# Side-chain variants of a nanobody designed against primosomal replication protein N

The site on Spiribacter primosomal replication protein N posed a problem of mixed chemistry. Its strands and loops placed a tryptophan and several aliphatic side chains among glutamates, arginines and small polar residues. A binder had to cover the nonpolar surface without leaving nearby charges buried and unpaired.

Target sequence: MSNRVELTGWLVDAAELRHSPAGVPIARGLIEHESQQTEAGALRPTRFRVGVSAAGTPLAERLTDLPVGASIRVSGYMRRSRQRTPETDPIIISVSRFERLQTTE

Starting nanobody (VHH) sequence: DVQLVESGGGLVQAGGSLRLSCAASGFTFSSYRMYWGRQAPGKGREWVSGISSDGDVTAYASSVKGRFTISRDNAKNTLYLQMNNLKPEDTALYYCARWNLTTTHTDYWGQGTQVTVSS

In silico complex, binder last:
Amino acid sequence: MSNRVELTGWLVDAAELRHSPAGVPIARGLIEHESQQTEAGALRPTRFRVGVSAAGTPLAERLTDLPVGASIRVSGYMRRSRQRTPETDPIIISVSRFERLQTTE
Amino acid sequence: DVQLVESGGGLVQAGGSLRLSCAASGFTFSSYRMYWGRQAPGKGREWVSGISSDGDVTAYASSVKGRFTISRDNAKNTLYLQMNNLKPEDTALYYCARWNLTTTHTDYWGQGTQVTVSS
């Protein structure tokens, strides 16, 4: 069985660091994805926001340290956010790793 | 042929306002995410604000959120930054930049326009 995603996006708000009751650091952020996809031979511009969550050290701290506007590639799996209403909670990416994309020239 | 030309900088007192413009040419402006960055003397570049290709999504650095507003006019190939309630720490060279969605990096920068905020 498989639940693996890779997505590029940019951080549209500062990521927030919290701790679970067991003391595990958890960072939560929101990224905006924008791309051009091909479906049935036609271009489909695609843009959406998705929540990202990173648990544990040092991953959570690394995500929290990102500046707003940073472009990143995240890898992980999809799950519902563990908010108050499981059936309506948004689907987010639970991050296993990410890399910052270069902004230089 | 890609050119990004900033204007609207100047000297302003703290609490004042300025509106920056970035005129884009040599590419299909409406296809690109754009952003404003700034560089204060002796410091590294700081991302200030970004806007999606169609203008529907904006984001701001925490230091400017609530005071600055990014916008774009895709018919005029122009990016804007409205800066209100300016502070001395906003003093910097402000530049616009083009994000390439295919290569996933910034590929062109303007030369910048100087903003100086006196106390």

All structures and effects on binding were computed from predictions of the interface, and none was measured. Numbering is sequential along each chain and follows no antibody scheme. Mutated positions always belong to the binder.

In the starting model, binder R33, W47 and A59 gathered around target W10. Binder D54 and D56 formed salt bridges with target R47, while CDR3 reached target E34, S71 and the C-terminal tail. Each step was made on the best design so far, termed the incumbent, and compared with it.

Step 1. When introduced into the starting binder, T to N at position 104 improved predicted binding. This CDR3 residue lay against target L101 both before and after the hydroxyl-bearing side chain gave way to an amide, so the contacts did not explain the gain. The mutation was carried forward.

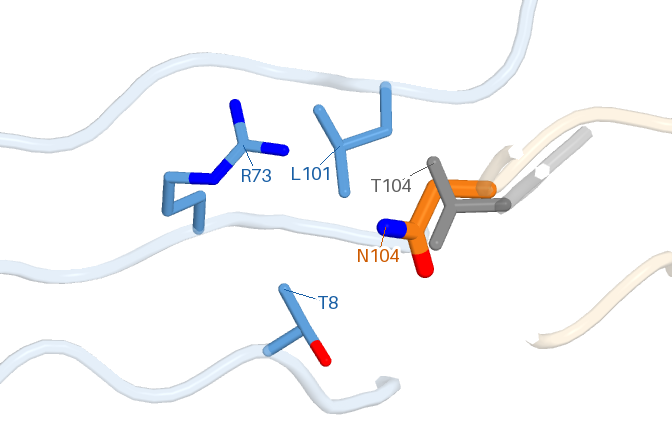
T to N at position 104, with the old side chain in gray, the new one in orange, and target T8, R73 and L101 in blue. Dashes in these pictures mark polar contacts in a single prediction; the discussion ignores those that don't recur across predictions.

Step 2. The prediction for V to L at position 57 was a probable large loss in affinity. The CDR2 valine had rested on target V12 and E32, whereas the leucine variant could not be placed reliably on the target. The space may have been too shallow for a longer side chain. Valine was retained.

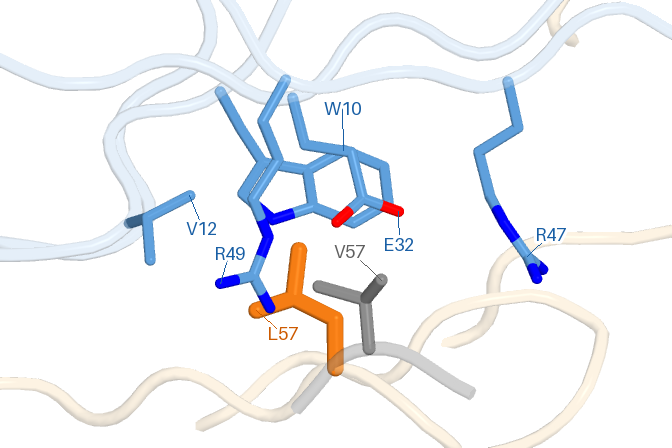
V to L at position 57, near target W10, V12, E32, R47 and R49.

Step 3. Next to the incumbent, the variant with L to K at position 101 was predicted to bind far worse. The CDR3 leucine had packed against target E34. Although lysine might have paired with that glutamate, no dependable complex emerged, suggesting that nonpolar packing mattered more here than an opposite charge. The mutation was dropped.

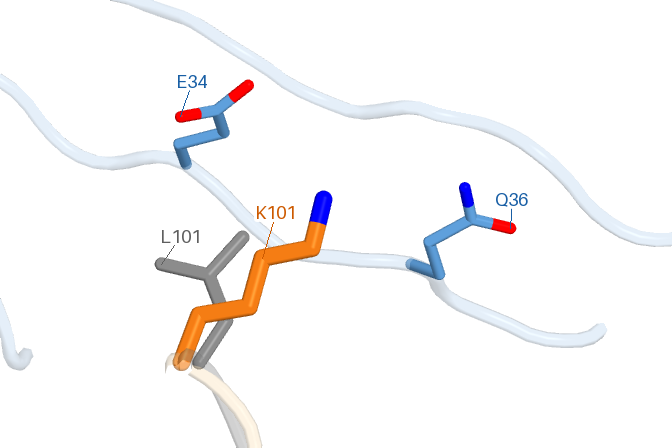
L to K at position 101, beside target E34 and Q36.

Step 4. With S to K at position 31, the computed affinity stayed about where it was. The CDR1 serine had only grazed target Q36, and lysine made no persistent contact, probably leaving its charge in solvent. The incumbent was unchanged.

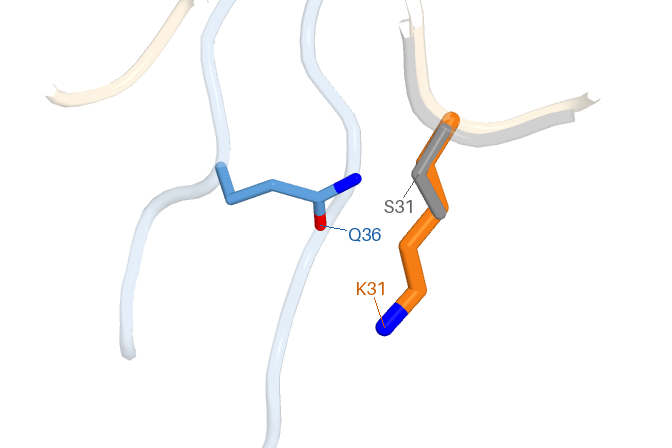
S to K at position 31, shown with target Q36.

Step 5. Introduced together, W to R at position 99 and L to M at position 101 severely impaired predicted binding. In CDR3, the tryptophan had lain against target S71 and Q102, and the leucine against target E34. The variant had no well-defined binding mode and was discarded. Exchanging a broad ring for a flexible cation was the larger chemical change, but the two effects could not be separated.

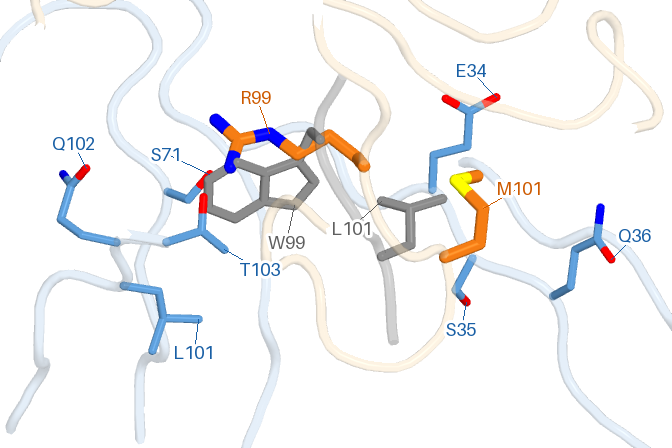
W to R at position 99 and L to M at position 101, with target E34, Q36, S71 and Q102 among the residues drawn.

Step 6. The model's reading of S to T at position 53 was a probable gain in affinity. Like serine, the CDR2 threonine hydrogen-bonded to target E34, including through the backbone, but it also packed against that residue. Elsewhere, binder H105 gained contact with target Q102. The added methyl group plausibly tightened the fit while sparing the hydroxyl. This variant became the incumbent.

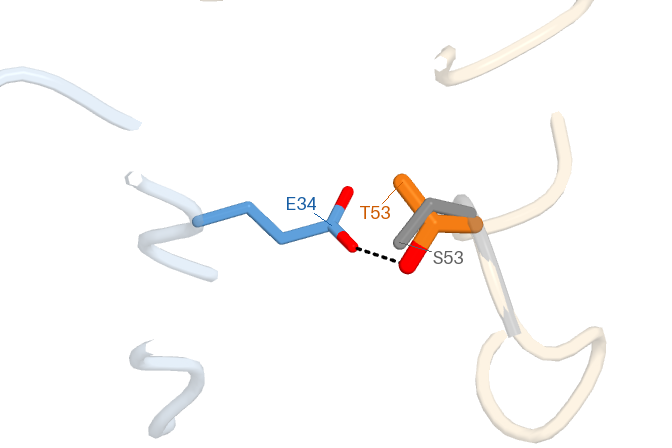
S to T at position 53, next to target E34.

Step 7. Relative to the incumbent, the variant with T to N at position 106 was expected to bind much more weakly. The CDR3 threonine had formed hydrogen bonds with target Q102, including a backbone interaction, and with asparagine the binder's placement became uncertain. An amide may have been unable to reproduce the geometry of the shorter, branched side chain. Threonine stayed.

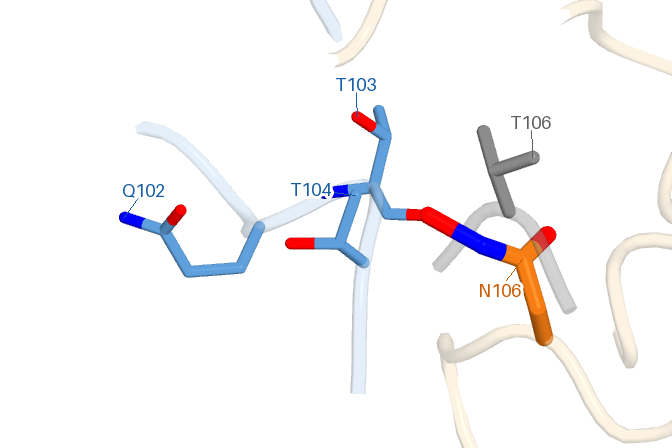
T to N at position 106, alongside target Q102, T103 and T104.

Step 8. With R to K at position 33 and S to G at position 52, modelled affinity fell sharply. The CDR1 arginine had lain on target W10 and hydrogen-bonded to target S71, while the CDR2 serine had only brushed target W10, E34 and R47. No credible complex was obtained, and neither mutation was kept. Loss of the flat guanidinium group, added loop flexibility from glycine, or both could have been responsible.

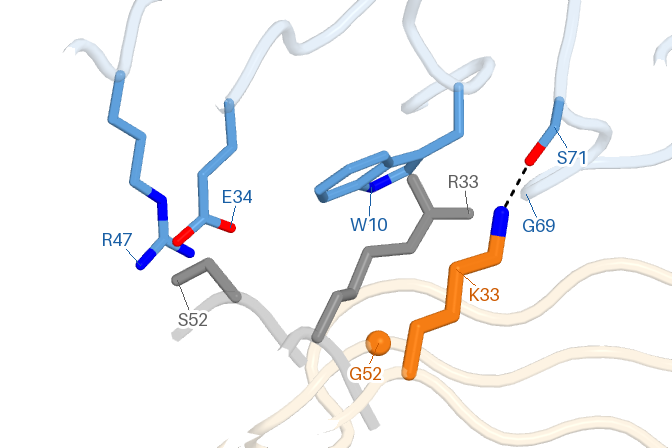
R to K at position 33 and S to G at position 52, with target W10, E34, R47, G69 and S71.

Step 9. In combination, R to D at position 33 and V to I at position 57 greatly weakened predicted binding. The arginine had bridged target W10 and S71, and the valine had touched target W10 and E32. The variant's interface was unresolved, and it was rejected. Aspartate shortened the side chain and reversed its charge, while isoleucine added bulk where leucine had fared badly, so either was a plausible cause.

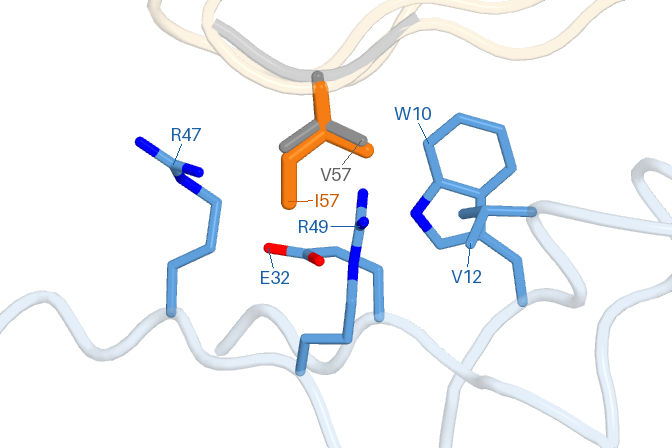
V to I at position 57, superimposed on the earlier design's pose near target W10, V12 and E32.

Step 10. For S to K at position 52, the calculation pointed to a large loss in affinity. Serine had made only glancing contact with target W10, E34 and R47, yet the lysine variant found no settled orientation. A long cation may have been crowded there or repelled by target R47. The incumbent stood.

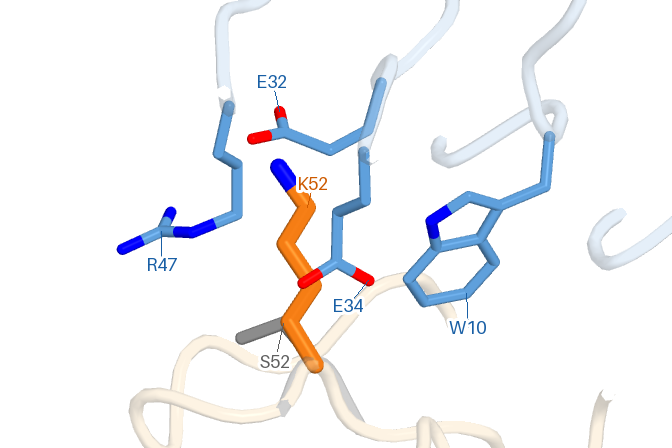
S to K at position 52, laid onto the earlier design's pose with target W10, E32, E34 and R47.

Step 11. Compared with the incumbent, the variant with Y to T at position 35 bound far worse in the prediction. The CDR1 tyrosine had leaned on target T104, and without it the complex could not be modelled with confidence. Threonine was probably too short to span that distance, and the ring may also have supported neighbouring binder loops. Tyrosine was retained.

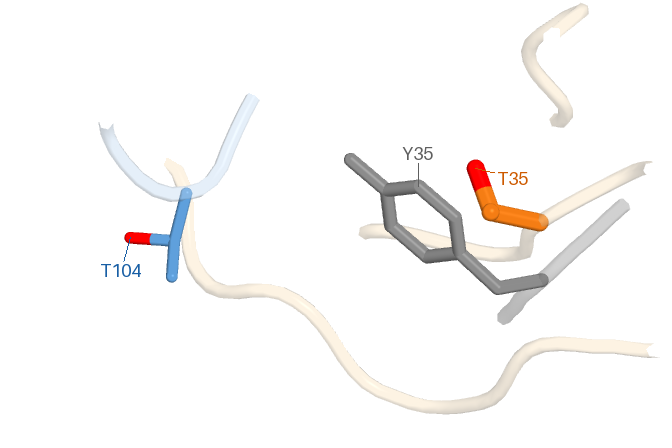
Y to T at position 35, shown with target T104.

Step 12. With T to H at position 53 and L to R at position 101, expected affinity dropped steeply. Both original residues had packed on target E34, and the threonine had also hydrogen-bonded to it. No trustworthy contacts could be assigned to the variant, which was set aside. Two larger side chains may have overcrowded this glutamate, although their separate contributions were unknown.

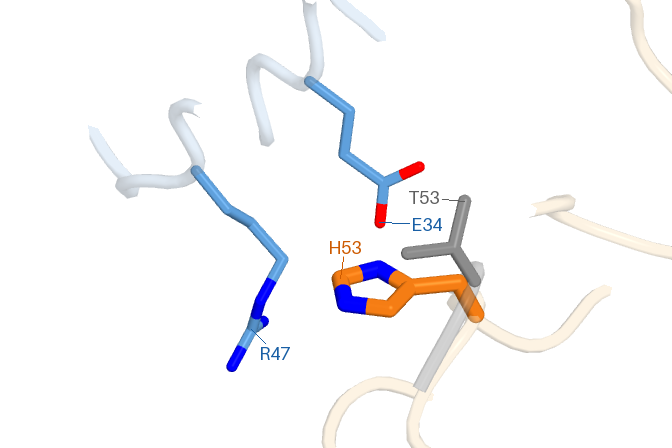
T to H at position 53, near target E34 and R47.

Step 13. When placed in the incumbent, V to K at position 57 and W to L at position 99 strongly impaired computed binding. The valine had contacted target W10 and E32, and the tryptophan target S71 and Q102. The variant lacked a reliable bound arrangement and was not kept. A long charged chain in a compact space and the loss of an aromatic face were both possible reasons.

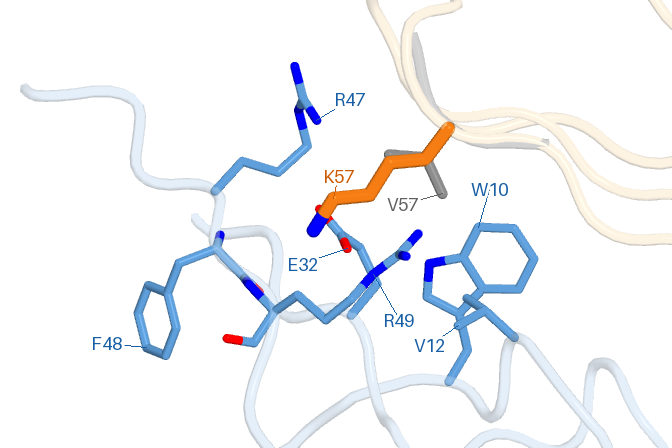
V to K at position 57, overlaid on the earlier design's pose near target W10, V12, E32 and R49.

Step 14. Taken together, S to N at position 52, W to Y at position 99 and H to Y at position 105 gave a predicted gain in affinity. Where serine had scarcely reached the target, asparagine hydrogen-bonded to target E32 and packed against target E32 and E34. Binder Y99 kept the packing on target S71 and added a hydrogen bond to it, but lost contact with target Q102. In CDR3, Y105 rested on that glutamine as histidine had. Binder V57 also exchanged contact with target W10 for target R49. The new hydrogen bonds may have helped, but no mutation was tested alone. All three were carried forward.

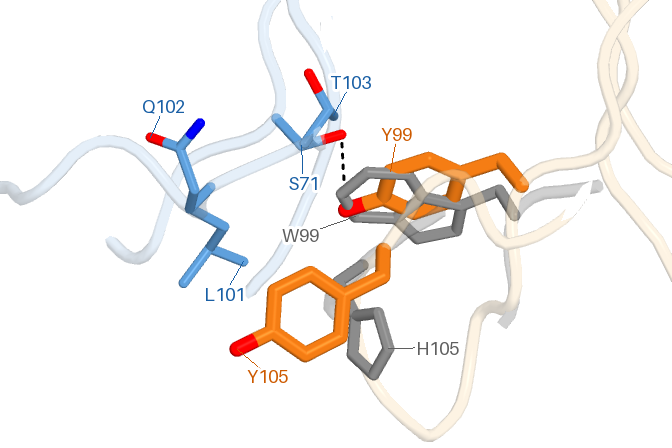
W to Y at position 99 and H to Y at position 105, with target S71, L101, Q102 and T103.

Step 15. Against the new incumbent, the variant with S to D at position 31 and Y to R at position 105 was predicted to bind better. Neither residue at position 31 held a lasting target contact. At position 105, packing on target Q102 gave way to marginal contact with target Q102 and T104. These contacts did not account for the improvement, which could be assigned only to the pair. Both mutations were kept.

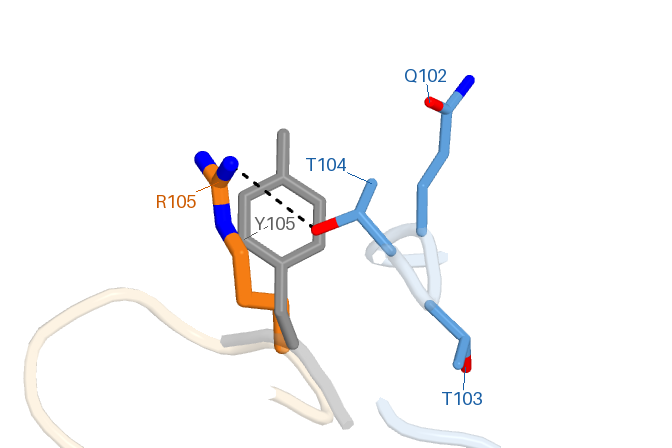
Y to R at position 105, beside target Q102, T103 and T104.

Step 16. With R to M at position 33 and Y to N at position 99, predicted affinity fell heavily. Both original residues had hydrogen-bonded to target S71, with the tyrosine also packing there and the arginine on target W10. The variant could not be positioned convincingly and was discarded. Methionine's side chain donates no hydrogen bond and asparagine has less reach than tyrosine, so the target serine may have lost both partners.

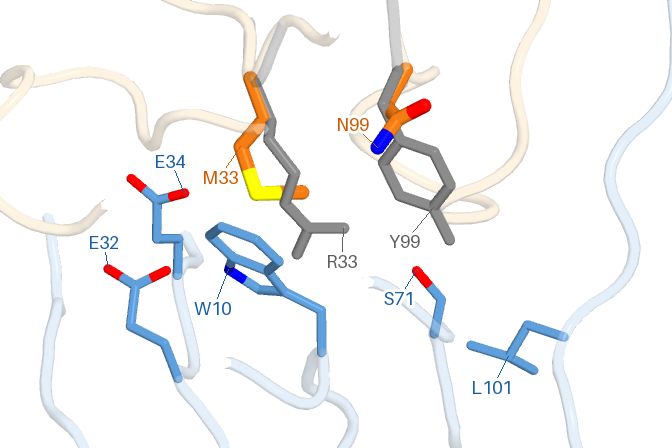
R to M at position 33 and Y to N at position 99, laid onto the earlier design's pose near target W10, S71 and L101.

Step 17. Introduced alone, Y to W at position 99 had essentially no effect on modelled binding. Tryptophan gave up the hydrogen bond to target S71 but still packed there and also reached target L101, perhaps an even trade. This suggested that the gain in step 14 owed more to the other mutations, although the background had since changed. Tyrosine remained in the incumbent.

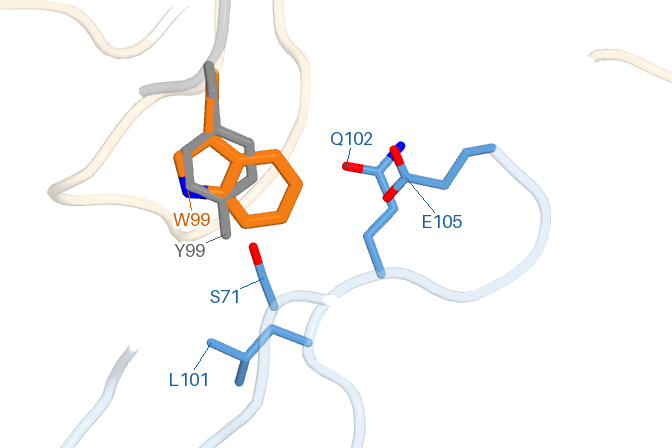
Y to W at position 99, with target S71, L101, Q102 and E105.

Step 18. The computed verdict on R to W at position 33 was a probable large loss in affinity. Arginine had combined packing on target W10 with a hydrogen bond to target S71, whereas the tryptophan variant yielded no clear interface. A bulky, rigid indole was presumably unable to serve both roles in that space. Arginine was retained.

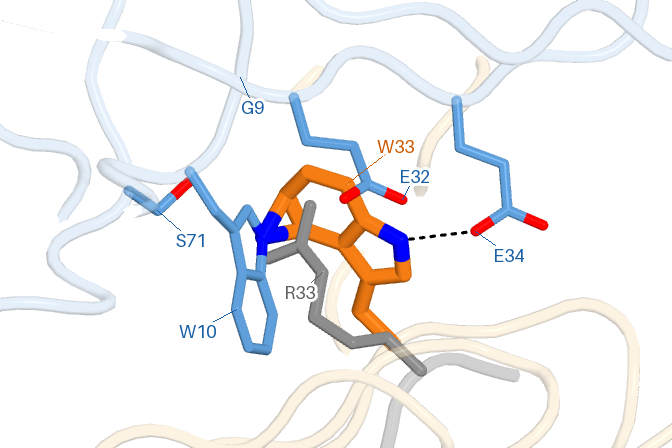
R to W at position 33, near target G9, W10, E32, E34 and S71.

The best design overall was the variant from step 15, which had a confidently modelled interface and was predicted to bind far better than the start. It carried S to D at position 31, S to N at position 52, S to T at position 53, W to Y at position 99, T to N at position 104 and H to R at position 105.

Final sequence: DVQLVESGGGLVQAGGSLRLSCAASGFTFSDYRMYWGRQAPGKGREWVSGINTDGDVTAYASSVKGRFTISRDNAKNTLYLQMNNLKPEDTALYYCARYNLTTNRTDYWGQGTQVTVSS

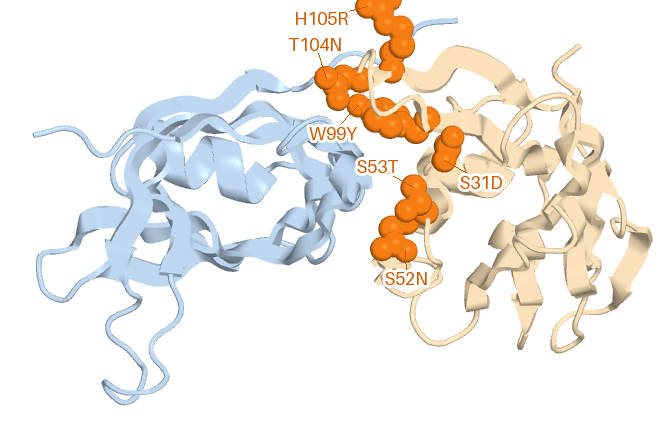
The final complex, with the target in pale blue, the binder in pale orange and the side chains that differ from the start as orange spheres.

The predictions favored a binder that covered target W10 with R33, W47 and A59, and that met target S71 with R33 and an aromatic residue, tyrosine or tryptophan, at position 99. Around target E32 and E34, they favored uncharged binder side chains: asparagine at 52 and threonine at 53 for hydrogen bonding, and valine at 57 and leucine at 101 for packing. Binder D54 paired with target R47, although it, like binder W47 and A59, was never varied. Toward the target's tail, the preferred binder residues were tyrosine at 35, asparagine at 104 and threonine at 106, while positions 31 and 105 accepted varied chemistry.

The predictions disfavored lysine at binder positions 52 and 101 despite the nearby glutamates, as well as leucine at 57, threonine at 35 and asparagine at 106. Every variant lacking binder R33 or an aromatic ring at 99 also fared badly, although among these only tryptophan at 33 was tested alone. At the center of this site, side-chain size and hydrogen-bond geometry appeared to count for more than simply adding an opposite charge.